# Mutating a nanobody against a sensory transduction regulator from Nocardiaceae

Target sequence: MSDAAQTLLARTEAALAPLGAVERADDGSLRFEYSGALCSVSAMTLTDGLDVLALTCVLAWDVPASDAVPQRIATLNADIQFGTVLAVDRGETVDVILRYTFPAGGLDDTALTTMVLLVLSATADARETLA

Starting nanobody, numbered sequentially along the chain: QVQLVESGGGLVQAGGSLRLSCVVSGSIDWNTRMGWYRQAPGKQRELVAAINVFGQTRYVDSVKGRFTISKDNAKKTVYLQMNSLKPEDTADYFCNLRNHLTPEPDVWGQGTQVTVSS

Folding the sequences together gives this model.
């Protein structure tokens, strides 16, 4: 992980601190719980001056694989502005995640916090809809 | 890196109970999901029970009310309490570790045999 990506991740950790406990995983990502969802944040530099955040939030886990799952995902994605809902194929079950990657290195702290909170709000709304 | 070792299988009469244990060696990632699967001769491996990092549980319908999954984080151990056992519960039982946040392959134990006699 580059120095710029580490700086962006540290800024994000600070933005998340008021929400609750945030832990660093062995892979360097931030991990936390939001509204019952397990969430992860990682950062990377794509090129000089372009540092991105990637958020992944678990909406549902061990959902039985069925034709209904893709339809529910398509419905969610039609209305979500800050994230994409995906099924992760585990065989007879799927996990349903929300993922969003966006340029963040150039955002001031207020804008960075706002974007993170918008993704987490979309996560909470999507989880409620899937319940 | 991470290894799973099951124990507690054996021969039991119908109506009996067994408690399976799965000891995790290495670091347990707090975002992991642990599961028990079973495979009877000539059948596909199927999920029996799972527990996530928050302690939420899932069960296949055929074991609901009879089986209980639990964990002890201090001992790095996941348990499957199996009550009111039936001959159709006869299978190899496997412990499974999965990270919900990545598409990495699951980690599997070697299995422990459960045989329920009539």

All structures and binding changes described here are computational predictions, not experimental observations.

## Design 1: W30A and R33K

With W30A and R33K, the binder was predicted to bind far less strongly than the starting sequence, which remained the reference. In CDR1, Trp30 had packed against target Arg31 and Leu38, while Arg33 had rested on target Trp61 and formed a salt bridge with Asp62. Alanine removes the large ring, and lysine keeps the charge but lacks arginine's flat guanidinium group. Either loss could have mattered, but the variant could not be placed reliably on the target.

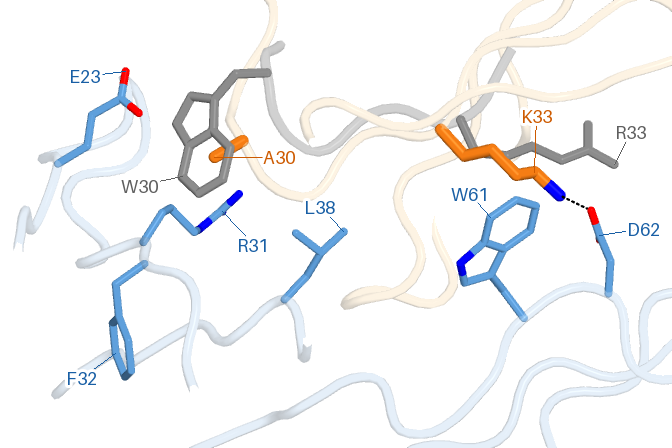
W30A and R33K near target Arg31, Leu38, Trp61 and Asp62, with old side chains gray, new ones orange and target residues blue. The close-ups each come from a single predicted structure, whose polar contacts are dashed; the text follows the consensus of the predictions, so the two can differ.

## Design 2: P103L

Carrying P103L, the binder was essentially unchanged in predicted binding, and the mutation was not kept. Pro103 in CDR3 had only grazed target Arg90, whereas leucine packed against target Val88. This peripheral hydrophobic contact apparently added little.

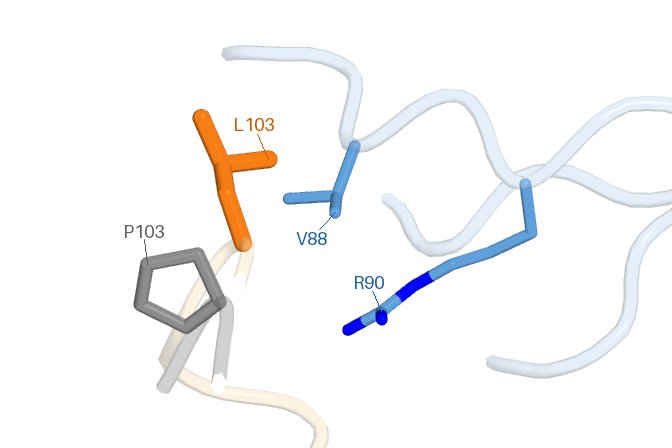
P103L beside target Val88 and Arg90.

## Design 3: R33Y, N52Y and F54I

Taking on R33Y, N52Y and F54I was expected to impair engagement severely, so the reference stood. Binder Arg33 and CDR2's Asn52 had both contacted target Trp61, and Phe54 had covered target Glu33, Ala37 and Leu38. Tyrosine cannot replace the salt bridge to target Asp62, and the added rings may have crowded Trp61. No dependable pose emerged to test these ideas.

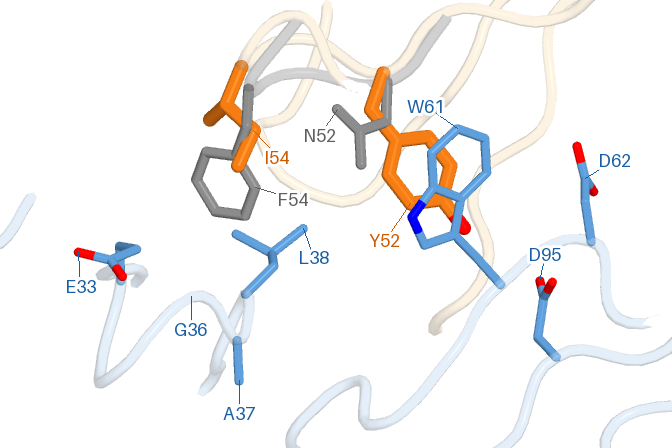
N52Y and F54I, laid onto the earlier pose, near target Glu33, Leu38 and Trp61.

## Design 4: Q56L, R58G and L101M

For Q56L, R58G and L101M, predicted binding deteriorated sharply, and all were discarded. In CDR2, Gln56 had brushed target Trp61 and Arg58 had packed on it. In CDR3, Leu101 had lain against target Arg31, Leu38, Ser40 and Thr56. Glycine removes a whole side chain from beside Trp61, a plausible cost, but the pose was too uncertain to assign responsibility.

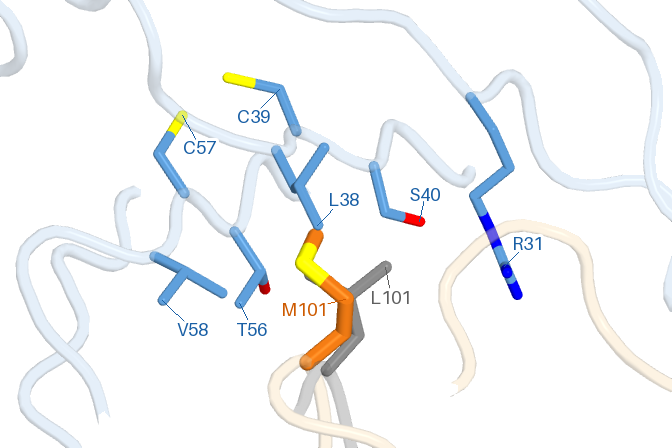
L101M among target Arg31, Leu38, Ser40 and Thr56.

## Design 5: V53T

V53T was predicted to enhance affinity and became the reference. Val53 in CDR2 had packed on target Leu38, while the similarly shaped but polar threonine made no steady target contact. Its neighbors gained instead: binder Ala50 met target Trp61, Asn52 met Leu38, and Phe54 reached Phe32. The benefit may therefore have come indirectly, from how the loop settled.

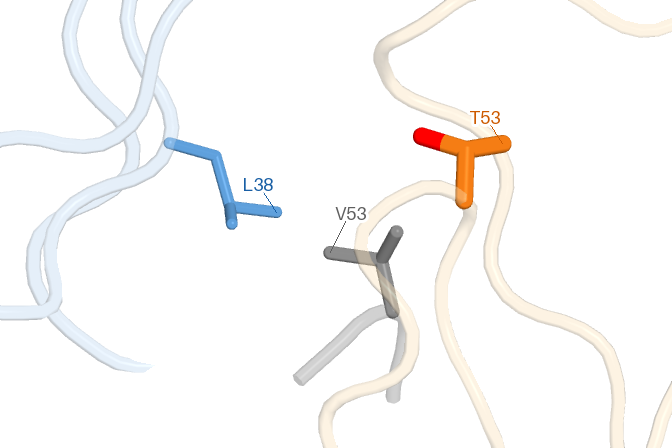
V53T next to target Leu38.

## Design 6: F54L, H100F and L101F

With F54L, H100F and L101F, the binder was predicted to bind far more strongly, and this design became the reference. Binder Leu54 kept the contacts with target Glu33 and Leu38 but let go of Phe32. In CDR3, Phe100 gave up histidine's hydrogen bond to target Asp95, still packed on Val58, Trp61 and Asp95, and added Leu38. Binder Leu101 had touched only target Thr56 in the previous reference, whereas Phe101 spread across Arg31, Leu38, Cys39, Ser40, Thr56 and Val58.

The pose shifted, bringing binder Asp29 into a salt bridge with target Arg31 and framework Leu47 against target Asp62, while hydrogen bonds from binder Gln56 and Arg98 were lost. Broad aromatic coverage of the target's strands plausibly outweighed those losses, although no mutation could be credited alone.

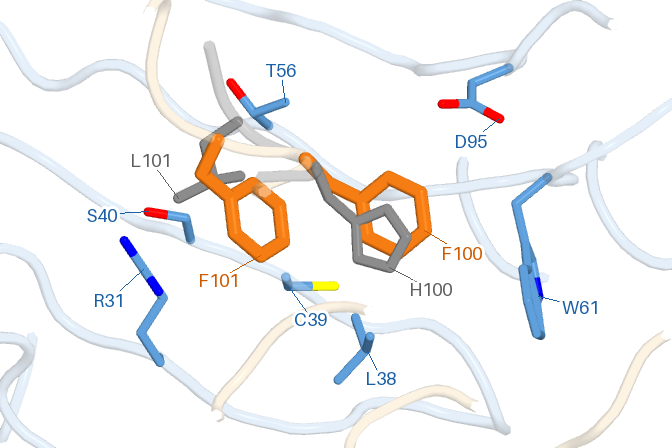
H100F and L101F near target Leu38, Thr56, Trp61 and Asp95, with the old binder laid onto the new pose.

## Design 7: I28L, R33L and T57Q

Carrying I28L, R33L and T57Q, the binder was greatly impaired in predicted binding, and the reference was retained. Binder Ile28 and Thr57 had made only glancing contacts, with target Asp26 and Trp61 respectively, and their replacements made no steady ones. Leu33 still packed on target Trp61 but could not pair with Asp62. That missing charge was a likely contributor, though binder Asp29 also lost its salt bridge.

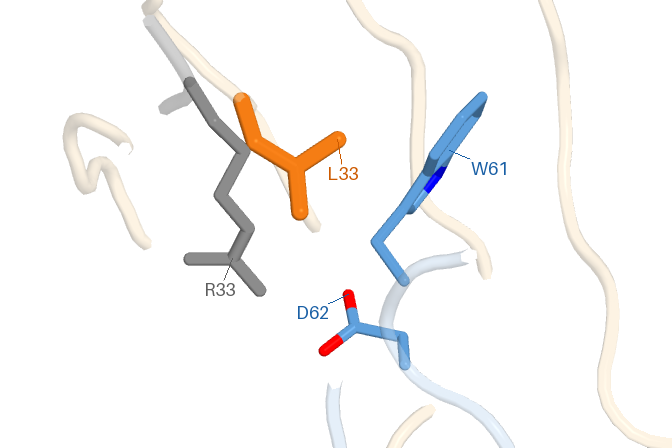
R33L beside target Trp61 and Asp62.

## Design 8: N31G and E104L

Taking on N31G and E104L was expected to enhance engagement, and both entered the reference. Asn31 in CDR1 had hydrogen-bonded to target Glu23, whereas glycine merely brushed Leu38. Binder Asp29 left target Arg31 to pack on Ala25 and hydrogen-bond to the backbone of Asp26, despite the nearby like charge.

Glycine's flexibility may have let CDR1 rearrange. Position 104 in CDR3 had no steady contact before or after, but removing its charge could also have helped against this acidic target.

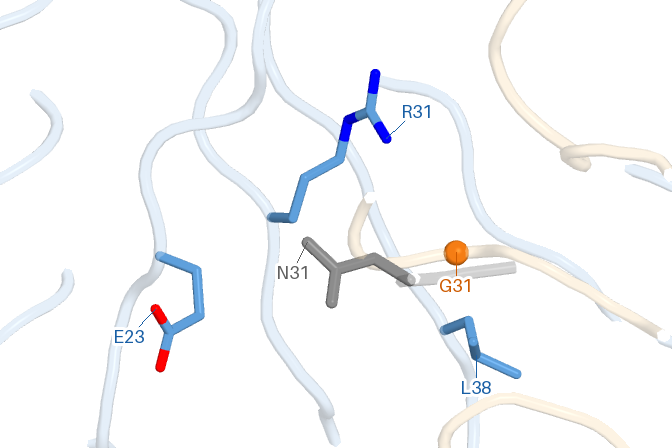
N31G near target Glu23, Arg31 and Leu38.

## Design 9: N52K

For N52K, predicted binding deteriorated greatly, and asparagine was kept. Binder Asn52 had packed on target Trp61, and lysine touched both Trp61 and Leu38. Its long, charged side chain found no acidic partner there, so partly burying it was probably costly. CDR1 also rearranged, with Asp29 leaving target Asp26 for Arg31.

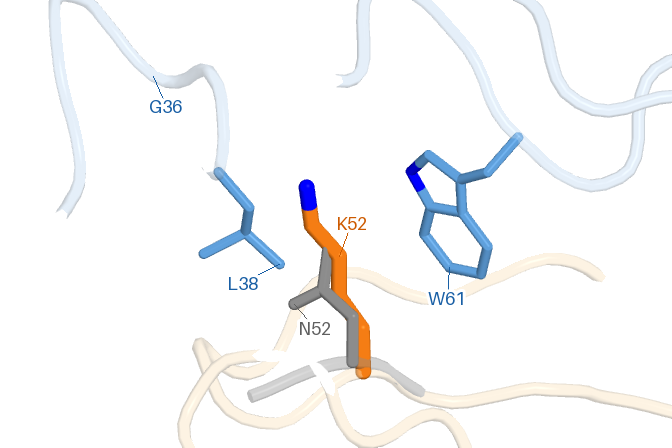
N52K near target Gly36, Leu38 and Trp61.

## Design 10: D29A and L54D

D29A with L54D was predicted to reduce affinity and was not adopted. Binder Ala29 lost aspartate's packing on target Ala25 and Asp26, along with the backbone hydrogen bond. Binder Asp54 still contacted target Glu33 and Leu38, but now set a negative charge against an acid and a hydrophobic side chain. Both changes could have contributed.

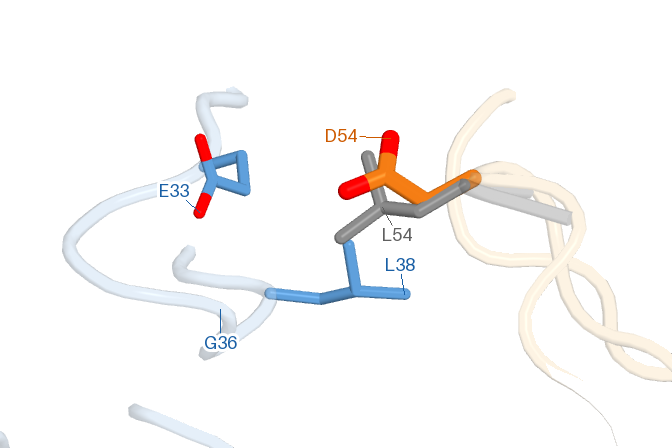
L54D near target Glu33, Gly36 and Leu38.

## Design 11: W30A, T57S and F100E

With W30A, T57S and F100E, the binder was predicted to bind much less strongly, leaving the reference in place. Binder Trp30 had covered target Glu23, Arg31, Phe32 and Leu38, but alanine reached only Arg31. Ser57, like threonine, just skimmed target Trp61. Binder Glu100 kept Val58 and formed a salt bridge with target Arg90, but lost Leu38 and Trp61 and lay near the like-charged Asp95. The new ion pair apparently could not make up for the missing aromatic rings.

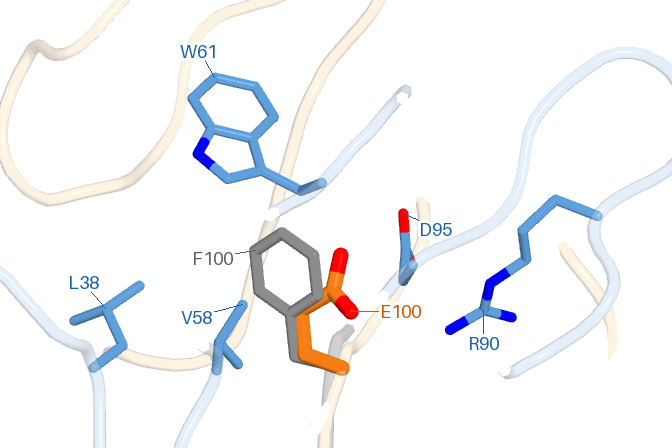
F100E among target Leu38, Val58, Trp61, Arg90 and Asp95.

## Design 12: R33L and F100S

Carrying R33L and F100S, the binder was severely impaired in predicted binding, and neither was kept. Binder Leu33 again lacked the salt bridge to target Asp62, and little of Phe100's packing survived, with serine just reaching target Val58. New salt bridges joined binder Arg98 to target Asp95 and binder Asp106 to target Arg90, but seemed a poor exchange.

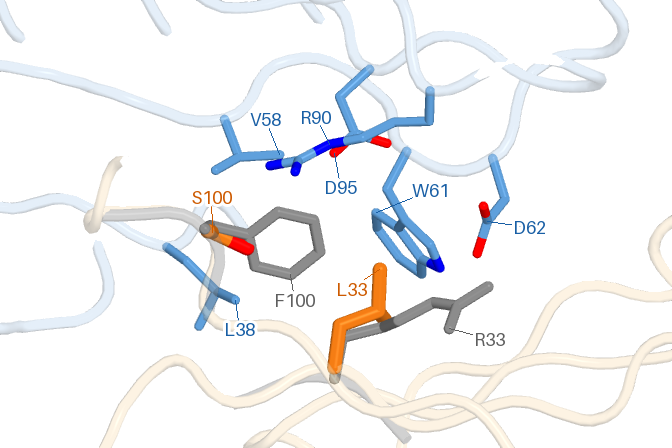
R33L and F100S near target Val58, Trp61, Asp62 and Asp95.

## Design 13: D29N, A50Y and T53M

Taking on D29N, A50Y and T53M was expected to impair engagement greatly, so the reference stayed. Binder Asp29 had bonded to the backbone of target Asp26, Ala50 had sat at the edge of Trp61 and Asp62, and Thr53 had lightly touched Leu38. The larger CDR2 side chains may have lacked room, but without a trustworthy pose the cause remained open.

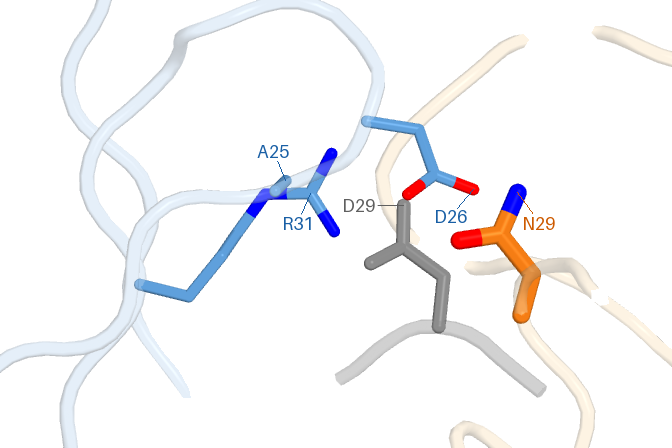
D29N, laid onto the earlier pose, near target Ala25, Asp26 and Arg31.

## Design 14: G31L and F101Y

For G31L and F101Y, predicted binding deteriorated, and the pair was dropped. Binder Leu31 packed on target Leu38, Cys39, Ser40 and Thr56, surface that Phe101 had covered, while Tyr101 retained only Thr56. Binder Asp29 also lost its hold on target Ala25 and the Asp26 backbone. Leucine may have displaced the ring, or tyrosine's hydroxyl may have fitted poorly.

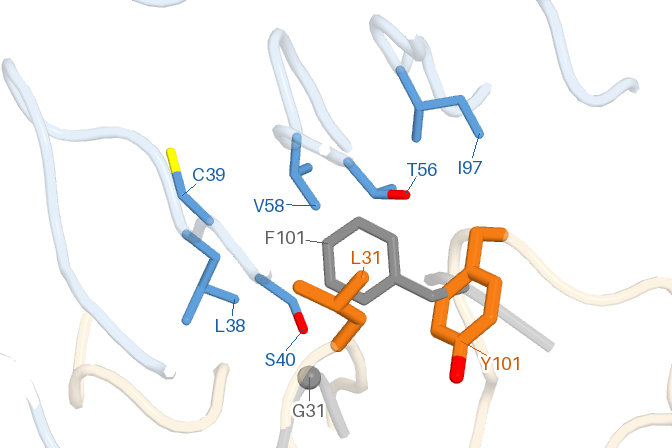
G31L and F101Y near target Leu38, Cys39, Ser40 and Thr56, with the old binder laid onto the new pose.

## Design 15: R33H

R33H was predicted to reduce affinity greatly, and arginine was retained. Binder His33 packed on target Trp61 and Asp62, but offered Asp62 a hydrogen bond in place of the salt bridge. Histidine is shorter and mostly uncharged at neutral pH. This single mutation suggested that arginine's charge and reach mattered, consistent with the earlier losses in designs that replaced it.

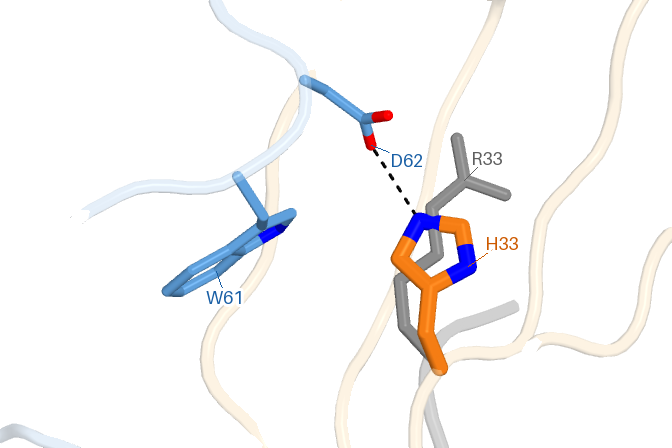
R33H beside target Trp61 and Asp62.

## Design 16: T53V

With T53V, the binder was predicted to bind less strongly, so threonine stayed. Binder Val53 restored fuller packing on target Leu38, while binder Asp29 moved from target Ala25 and Asp26 to Arg31. As in Design 5, threonine was favored despite touching less, so direct contact did not explain the preference.

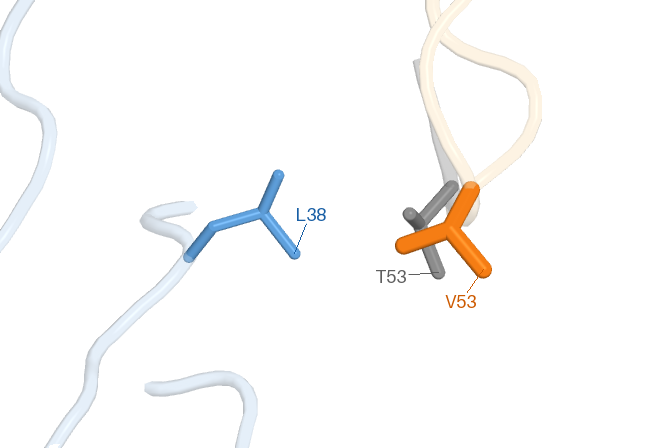
T53V next to target Leu38.

## Design 17: R33K, L54Q and R58P

Carrying R33K, L54Q and R58P, the binder was greatly impaired in predicted binding, and the reference held. Binder Arg33 and Arg58 had both packed on target Trp61, with Arg58 also hydrogen-bonding to its backbone, and Leu54 had lain against target Glu33 and Leu38. Proline could disrupt that bond and distort the binder's backbone, while glutamine is more polar than leucine. No reliable complex was obtained to separate these effects from that of Lys33.

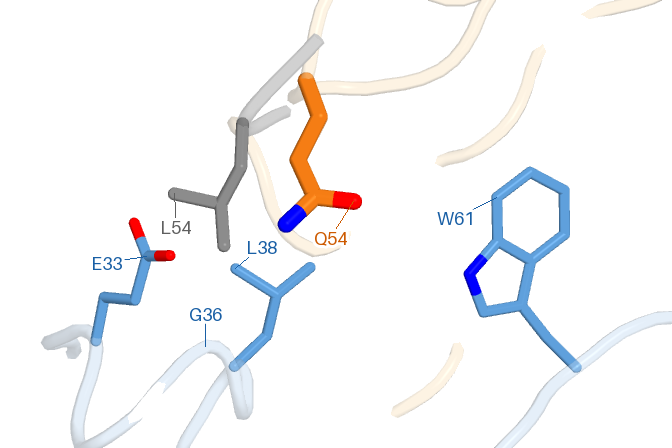
L54Q near target Glu33, Gly36, Leu38 and Trp61.

## Design 18: A50G and N52D

Taking on A50G and N52D was expected to leave engagement about the same, and the reference was kept. Binder Gly50, like alanine, stayed at the margin of target Trp61 and Asp62. Binder Asp52 packed on target Leu38 and Trp61 and hydrogen-bonded to the latter. Aspartate's resemblance to asparagine may explain why it was tolerated where lysine was not.

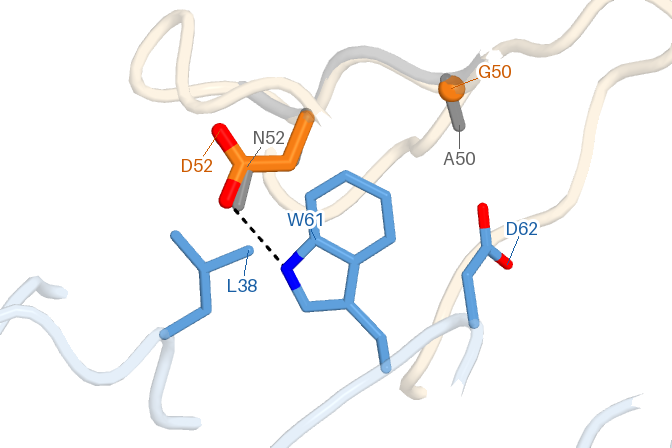
A50G and N52D near target Leu38, Trp61 and Asp62.

## What the predictions favor

Design 8 was the best overall, combining N31G, V53T, F54L, H100F, L101F and E104L. It had a confidently modelled interface and was predicted to bind far more strongly than the starting nanobody.

Final sequence: QVQLVESGGGLVQAGGSLRLSCVVSGSIDWGTRMGWYRQAPGKQRELVAAINTLGQTRYVDSVKGRFTISKDNAKKTVYLQMNSLKPEDTADYFCNLRNFFTPLPDVWGQGTQVTVSS

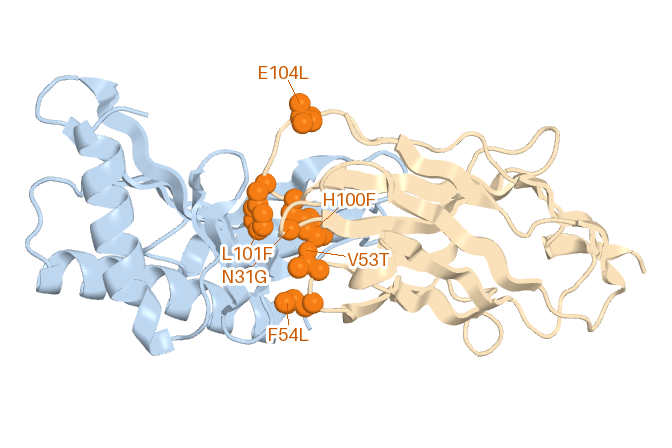
The final complex, with the target pale blue, the binder pale orange and side chains that differ from the start as orange spheres.

The predictions favor aromatic coverage of the target surface around Leu38, Thr56, Val58 and Trp61, supplied by binder Phe100 and Phe101, with Trp30 over target Arg31 and Phe32. They also favor arginine at binder position 33, packing on target Trp61 and pairing with Asp62. In the final model, binder Arg58 and Arg98 support the same patch, Leu54 covers target Glu33 and Leu38, and Asp29 reaches the Asp26 backbone.

Around these anchors, the predictions favor compact residues in the binder: asparagine or possibly aspartate at 52, threonine at 53, and glycine at 31, which arrived together with Leu104. They disfavor replacing Arg33 and placing lysine at 52. Less certainly, since these mutations came in combinations, they argue against small or acidic residues at 100, alanine at 30, an acid at 54, and extra bulk at 31 or 50.